Interviewer: The target comes from the Pelosinus signal transduction histidine kinase CheA: MELVSEKQFNELGTLLDDMKEYLCKFEKNCQQLPIEFHEADRSQALETLTQIMEGLNYYQKLVKSAAVLLTIDLSEVLYKDVSVASLLEQLCQIFASILEAAENEDYSLLTDIIEYDLIPAISISHELLVILQERYEERAI

The starting design is a 64-residue minibinder: SIREEARRLEEEAERLSGKEALLVRIKLVLVLPEEVIDTVEDAEYYITYELPESRERLEKRLGR

Predicted starting complex, target first:
């Protein structure tokens, strides 16, 4: 078992708290994207989408780092039968579909992917982060 | 290698603008290494250096 400094362990807790808030904001912003792609400057909507995807990439690194520090198997952390490990694989597939739709300028497909795949995945990401944070709090005692 | 491709894409995104730069940034999200994070030392590096930078960027954007 590897030991973690008290400072690094406390920083993990701060990052988990912040990411939980950011996931709520990602979901809120994503809910507006189908409208923005239809009614607003598509360049700005694509910028917002890109920033959310970059934020979800940092979510992936955070949960992997947390798993190491907490000695957690991400395949065993579940919400509604979806594990963290499975969620990360789903995110990769969703991102690949988004890239293809954006390259083809297929904005009807892009907004479908956002609405029916990305937004639900963000919601599941939030619930799984709550479970990881509970495991963190158990170790903090 | 994944790191080699990521570096190439980072350079490409810096040279581009508009939609083209955004598409390269999306490619980078897909290609950014499936980094093996399996030691406390690796996890401490991300927690200390890389993740706080991401937080600052998100706070700047979301603070509006």
């Amino acid at each position: 078992m590897e030991l973690v400094s008290e400072k690094q362990f406390n920083e993990l807790g701060t990052l988990l708290d912040d990411m939980k808030e950011y996931l709520c904001k990602f979901e809120k912003n994503c809910q507006q994207l189908p409208i923005e792609f239809h009614e607003a400057d598509r360049s700005q909507a694509l910028e917002t989408l890109t920033q959310i995807m970059e934020g979800l990439n940092y979510y992936q690194k955070l949960v992997k780092s947390a798993a190491v520090l907490l000695t957690i198997d991400l395949s065993e952390v579940l919400y509604k039968d979806v594990s963290v490990a499975s969620l990360l694989e789903q995110l990769c597939q969703i991102f690949a579909s988004i890239l293809e739709a954006a390259e083809n300028e297929d904005y009807s497909l892009l907004t479908d992917i956002i609405e029916y795949d990305l937004i639900p995945a963000i919601s599941i990401s939030h619930e799984l982060l709550v479970i990881l944070q509970e495991r963190y709090e158990e170790r903090a005692i | 290698s994944i790191r080699e491709e990521a570096r190439r894409l980072e350079e490409e995104a810096e040279r581009l603008s508009g939609k083209e730069a955004l598409l390269v940034r999306i490619k980078l999200v897909l290609v950014l290494p499936e980094e093996v994070i399996d030691t406390v030392e690796d996890a401490e590096y991300y927690i200390t250096y890389e993740l706080p930078e991401s937080r600052e960027r998100l706070e700047k954007r979301l603070g509006r």

How does it sit?

Designer: Its second helix lies against target Thr50, Met53 and Leu99, and its third runs along target Leu15, Tyr22, Tyr58 and Lys61. All structures and binding effects here are computed predictions, not measurements.

Interviewer: Does binding go down with the binder substitutions glutamate 50 to tyrosine and serine 54 to valine?

Designer: No, predicted binding stays about level, so the start remains the incumbent. In the third helix, Tyr50 trades a salt bridge with target Lys61 for packing, while Val54 meets target Tyr58 as serine does.

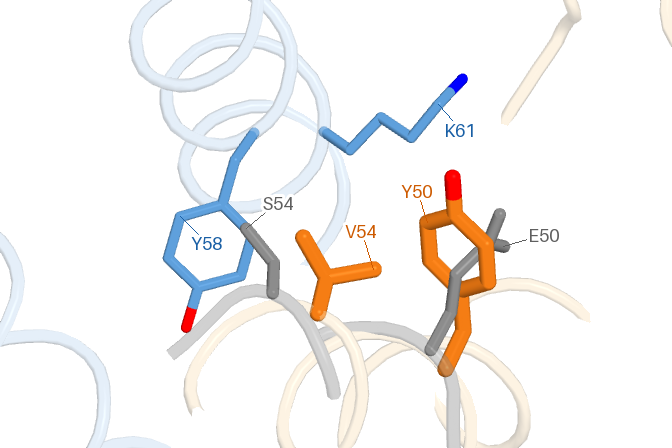
Glutamate 50 to tyrosine and serine 54 to valine, with old side chains gray, new ones orange, and target Tyr58 and Lys61 blue. The close-ups each come from a single predicted structure, whose polar contacts are dashed; the text follows the consensus of the predictions, so the two can differ.

Interviewer: For isoleucine 26 to methionine with valine 40 to proline, what is the direction of any change?

Designer: Upward: predicted binding improves, and this mutant becomes the incumbent. Met26 keeps target Met53 and Leu99 and exchanges Thr50 for Leu49 and Ala102. Its flexible chain may fit that hydrophobic patch better. Pro40, like valine, only grazes the target, but the substitutions' effects cannot be separated.

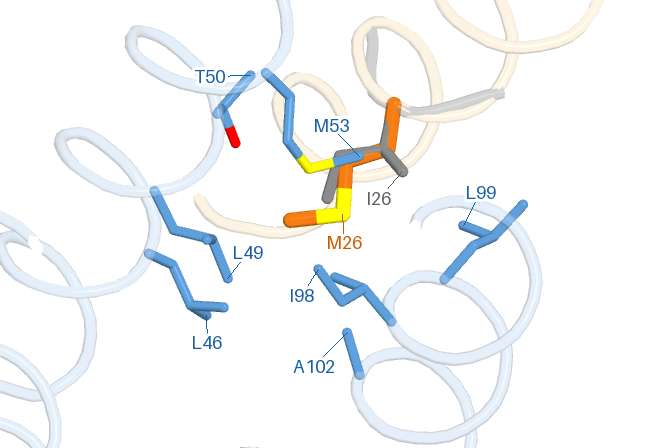
Isoleucine 26 to methionine, among target Leu49, Met53, Leu99 and Ala102.

Interviewer: Which way do leucine 23 to phenylalanine and glutamate 59 to arginine push binding?

Designer: Nowhere much in the prediction, so neither is kept. Phe23 adds target Leu99 to its contacts with Ala102 and Glu103. Arg59 still rests against target Tyr22 but loses glutamate's hydrogen bond to it.

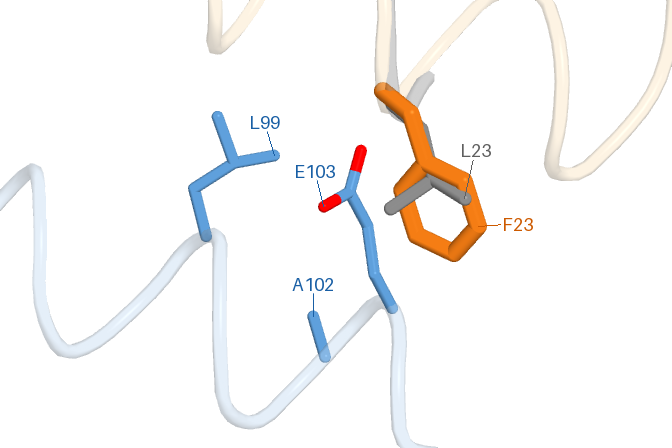
Leucine 23 to phenylalanine, beside target Leu99, Ala102 and Glu103.

Interviewer: Leucine 58 to tyrosine with glutamate 59 to arginine would impair recognition. True?

Designer: Not true; predicted recognition holds steady, and the incumbent stays. The new tyrosine hydrogen-bonds to the backbone of target Glu54 but loses Phe26. Arg59 leaves target Tyr22 for a salt bridge with Asp18. These exchanges may cancel.

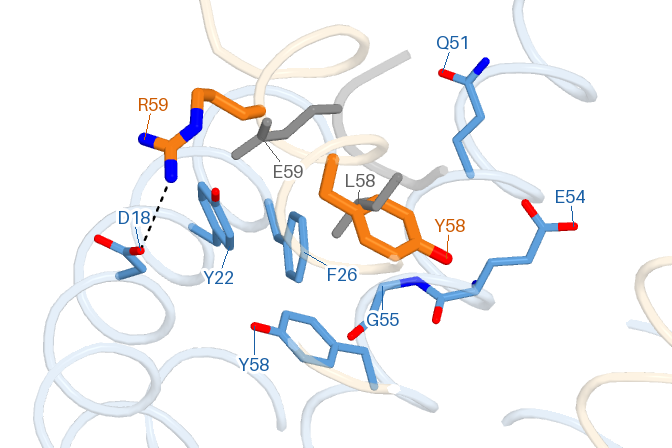
Leucine 58 to tyrosine and glutamate 59 to arginine, near target Asp18, Tyr22, Phe26 and Glu54.

Interviewer: After glutamate 44 to phenylalanine, does binding drop?

Designer: No, it is predicted to stay level, and glutamate remains. The ring lies against target Gln8 without glutamate's hydrogen bond, suggesting that bond matters little.

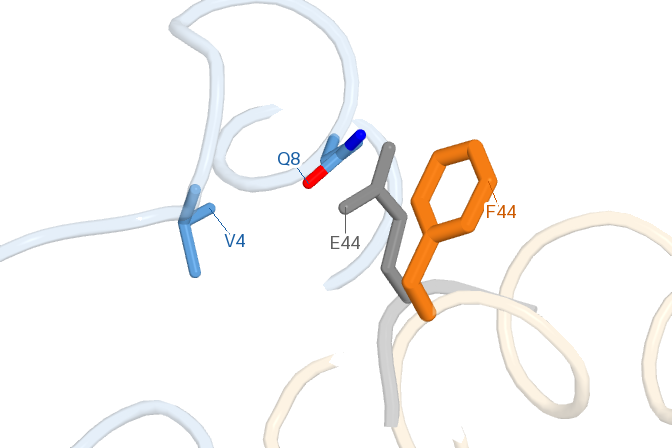
Glutamate 44 to phenylalanine, beside target Val4 and Gln8.

Interviewer: What direction does binding take for arginine 25 to glutamate?

Designer: Downward: predicted binding deteriorates, so arginine stays. From the second helix, Arg25 forms salt bridges with target Glu47 and Glu54 and touches Thr50. Glutamate loses these and puts a negative charge near Glu54, which probably repels it.

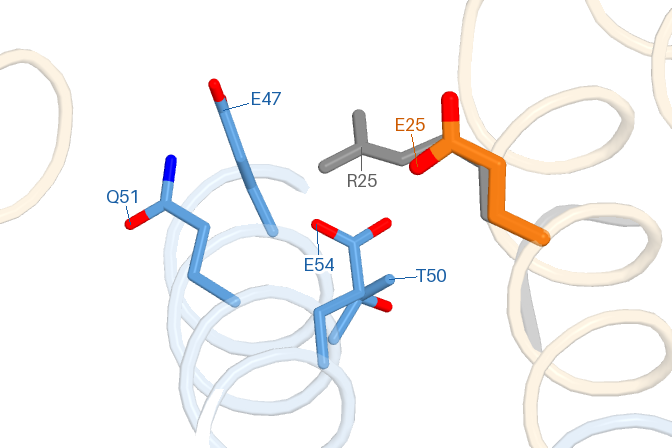
Arginine 25 to glutamate, near target Glu47, Thr50 and Glu54.

Interviewer: In which direction does proline 33 to serine push binding?

Designer: Upward, by a large predicted margin, making this the incumbent. Pro33 has no stable target contact, whereas Ser33 touches target Phe95 and makes a backbone hydrogen bond to Lys64. Binder Glu50 also regains its salt bridge with target Lys61, absent in the previous incumbent. Removing proline's constraint may let the second helix's end settle better.

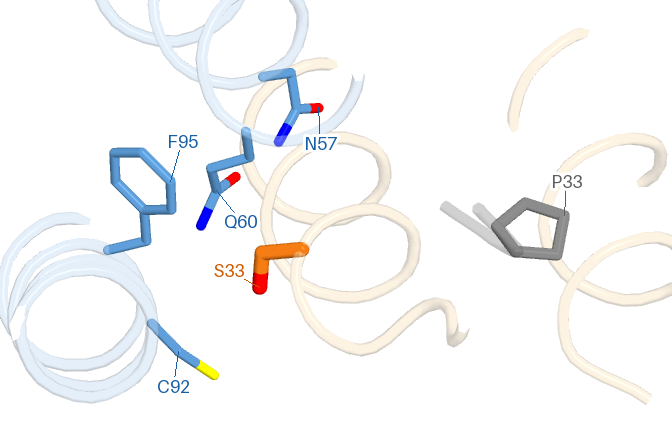
Proline 33 to serine, with the old binder laid onto the new pose, near target Asn57, Gln60, Cys92 and Phe95.

Interviewer: Tyrosine 46 to glutamine would impair recognition. True?

Designer: Not true; predicted recognition improves, and this mutant takes over. The tyrosine only skims target Lys61 and Ser65, while Gln46 settles against Lys61. Binder Leu51 also gains a backbone hydrogen bond to target Tyr58, so the slimmer side chain may help seat the third helix.

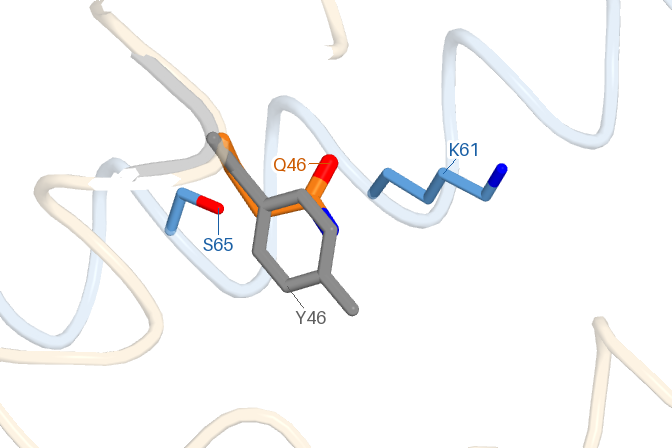
Tyrosine 46 to glutamine, beside target Lys61 and Ser65.

Interviewer: Does binding fall after arginine 55 to lysine?

Designer: No, it stays level in the prediction, and arginine remains. Lysine loses target Leu15 but preserves the Asp18 salt bridge and the packing against Tyr22 and Tyr58, which apparently suffices.

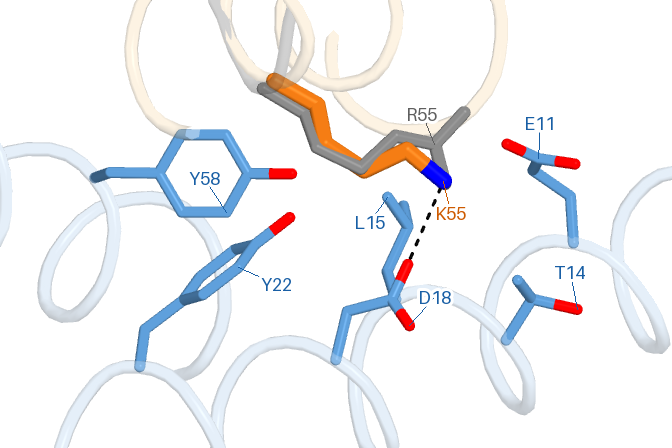
Arginine 55 to lysine, near target Leu15, Asp18, Tyr22 and Tyr58.

Interviewer: For glutamate 44 to leucine, is there a change in either direction?

Designer: No clear change is predicted, so it is not adopted. Leucine adds target Val4 and Leu69 to the Gln8 contact, but binder Ile47 loses target Glu11 and Ser65, perhaps offsetting that.

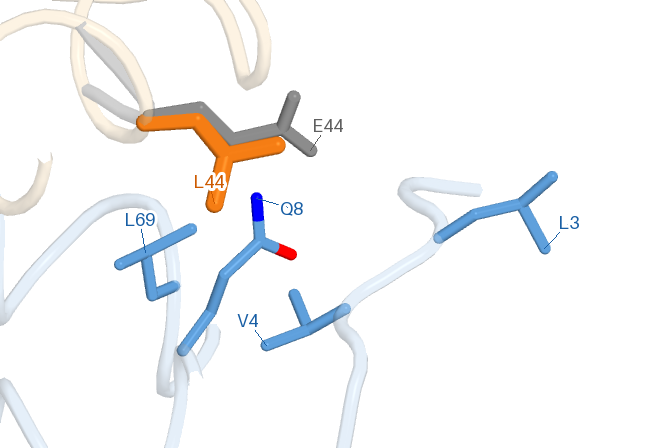
Glutamate 44 to leucine, beside target Val4, Gln8 and Leu69.

Interviewer: Where does leucine 51 to threonine push binding?

Designer: Downward, by the prediction. Midway along the third helix, Leu51 nestles among target Leu15, Tyr58, Lys61 and Leu62. Shorter, more polar threonine loses Lys61, Leu62 and the backbone hydrogen bond to Tyr58, probably underfilling the site.

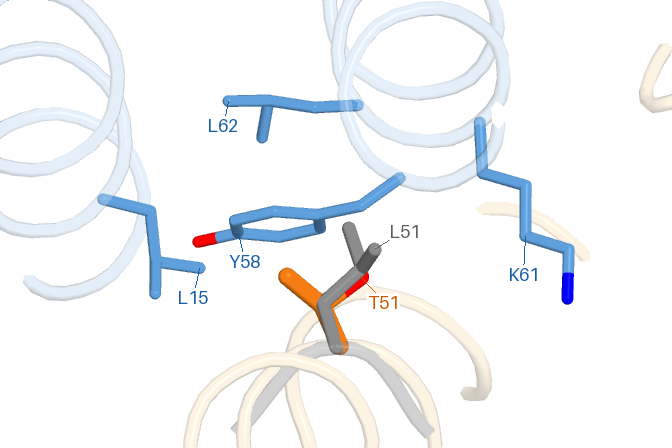
Leucine 51 to threonine, among target Leu15, Tyr58, Lys61 and Leu62.

Interviewer: Leucine 51 to phenylalanine would impair recognition. True?

Designer: True, predicted recognition suffers, so leucine stays. The ring keeps leucine's neighbours and reaches target Ser65, but the backbone hydrogen bond goes, as does binder Glu50's salt bridge. The bulk may displace nearby contacts.

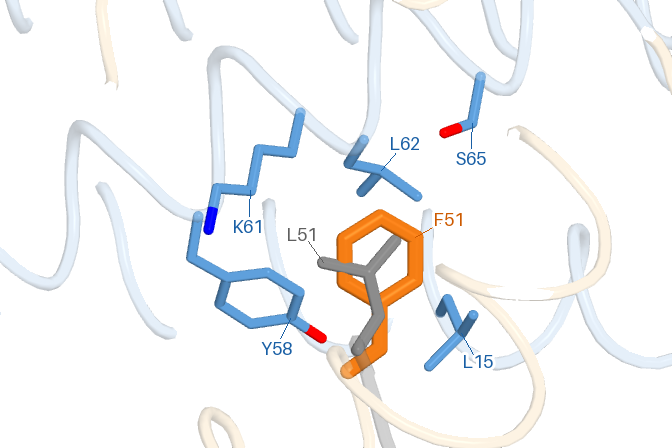
Leucine 51 to phenylalanine, among target Leu15, Tyr58, Leu62 and Ser65.

Interviewer: With proline 40 to valine and arginine 55 to leucine, does binding go down?

Designer: Yes, predicted binding falls, and neither is kept. Pro40 rests on target Val68 in the incumbent, whereas valine hardly reaches it. Leu55 loses target Leu15 and the Asp18 salt bridge. The missing charge is a plausible cause, though either substitution could contribute.

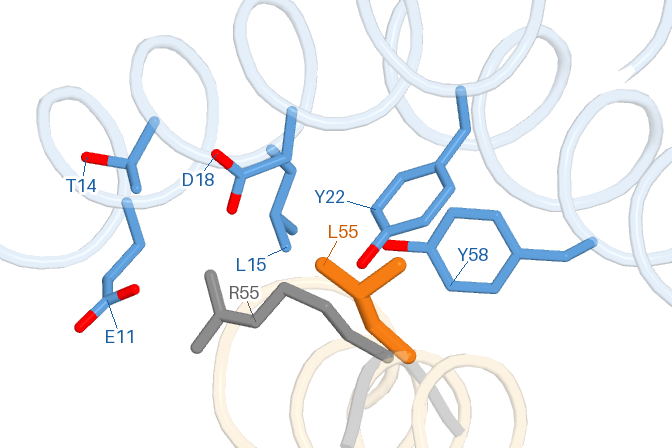
Arginine 55 to leucine, near target Leu15, Asp18, Tyr22 and Tyr58.

Interviewer: Which direction, if any, for arginine 25 to valine?

Designer: Downward: modelled binding weakens, so arginine stays. Valine touches target Thr50 and Glu54 but cannot form salt bridges. Since a neutral replacement also suffers, attraction to this acidic patch probably matters.

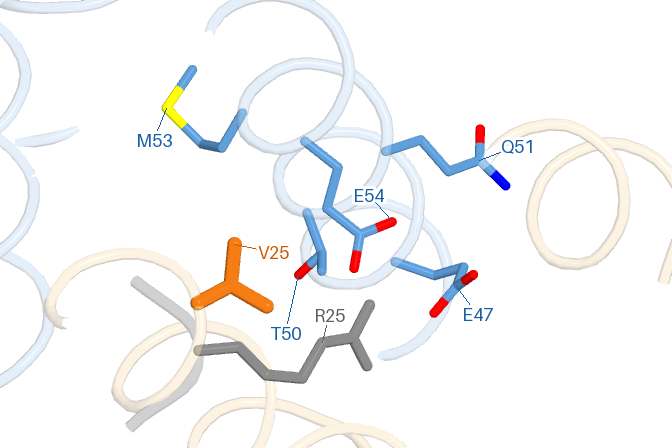
Arginine 25 to valine, near target Glu47, Thr50 and Glu54.

Interviewer: Which way does leucine 22 to serine move binding?

Designer: Nowhere; predicted binding stays put, as does the incumbent. Leucine lies against target Leu46, Glu47 and Thr50, which serine merely brushes. The contacts do not explain why that costs so little.

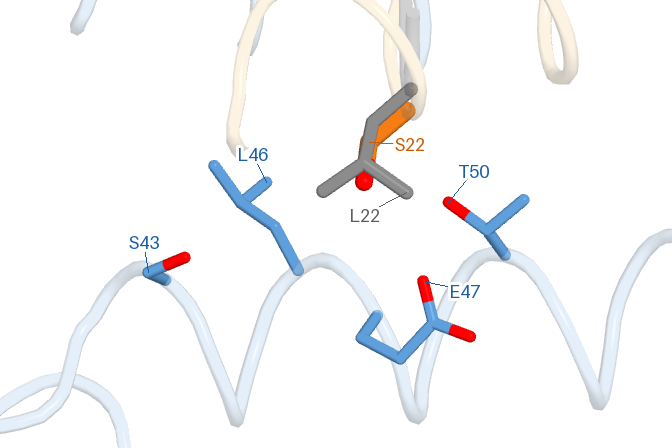
Leucine 22 to serine, beside target Leu46, Glu47 and Thr50.

Interviewer: Lysine 19 to histidine would impair recognition. True?

Designer: Not true; recognition is expected to hold steady, and lysine remains. Histidine gives up the salt bridge with Glu105, on a target loop. That pairing may be exposed to water and worth little.

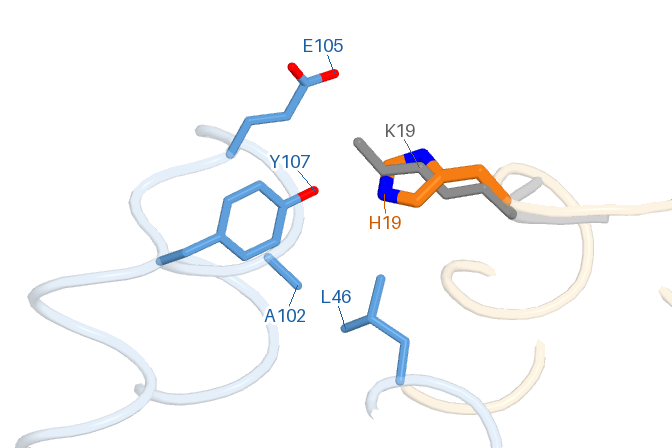
Lysine 19 to histidine, near target Leu46, Glu105 and Tyr107.

Interviewer: Does binding decline after isoleucine 47 to methionine and arginine 55 to glycine?

Designer: Yes, it declines in the prediction, so both are dropped. Ile47 contacts target Glu11, Leu12, Leu15, Ser65 and Leu69, while methionine keeps only Leu69. Gly55 makes a backbone hydrogen bond to target Tyr22 but loses arginine's packing and salt bridge, and may loosen the helix. Neither can be blamed alone.

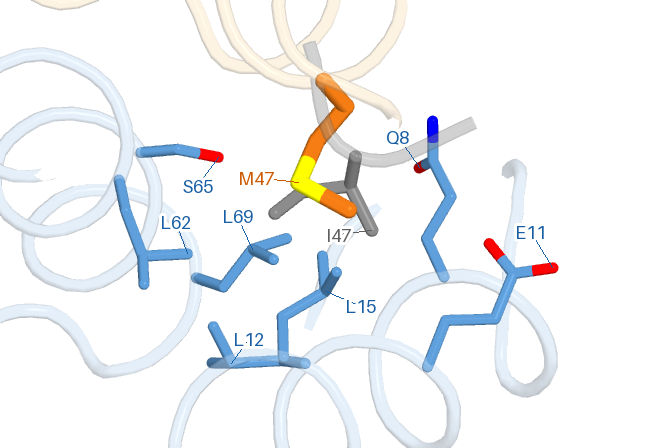
Isoleucine 47 to methionine, among target Leu12, Leu15, Ser65 and Leu69.

Interviewer: For arginine 61 to phenylalanine, what is the direction of any change?

Designer: Downward: predicted binding deteriorates, and the incumbent stands. Near the third helix's end, the ring keeps target Gln51 and gains Phe26, but loses the Glu54 salt bridge. Backbone hydrogen bonds to target Asn57 and Lys64 also disappear elsewhere, suggesting a shifted fit.

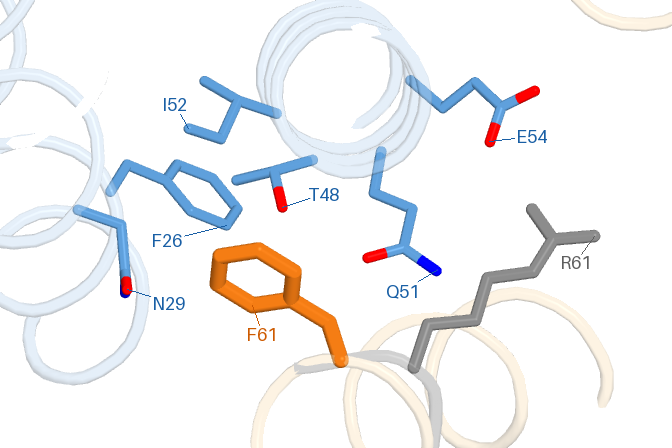
Arginine 61 to phenylalanine, near target Phe26, Gln51 and Glu54.

Interviewer: Which design is best overall?

Designer: The one carrying isoleucine 26 to methionine, proline 33 to serine, valine 40 to proline and tyrosine 46 to glutamine. It is predicted to bind far better than the start, with a confidently modelled interface: SIREEARRLEEEAERLSGKEALLVRMKLVLVLSEEVIDTPEDAEYQITYELPESRERLEKRLGR

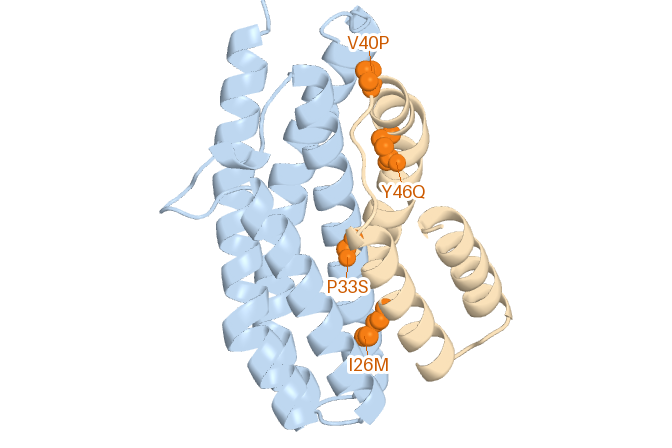
The final complex, with the target pale blue, the binder pale orange, and side chains that differ from the start as orange spheres.

Interviewer: What does this target want from a binder?

Designer: The predictions favor well-fitted hydrophobic side chains flanked by positive charges. Binder position 51 prefers leucine to threonine or phenylalanine against target Leu15, Tyr58 and Leu62. Binder Met26 and Ile47 cover other hydrophobic patches, though their evidence, like Pro40's, comes from paired substitutions. Binder Arg25 and Arg61 suit the acidic surface around target Glu54, and either arginine or lysine at 55 suits target Asp18.

On the binder, serine is strongly favored over proline at 33, and glutamine over tyrosine at 46, while positions 19, 22 and 44 tolerate the replacements tried. The predictions argue against removing the positive charges at 25, 55 and 61, facing the target's glutamates with another acid, and adding bulk at the expense of salt bridges and backbone hydrogen bonds.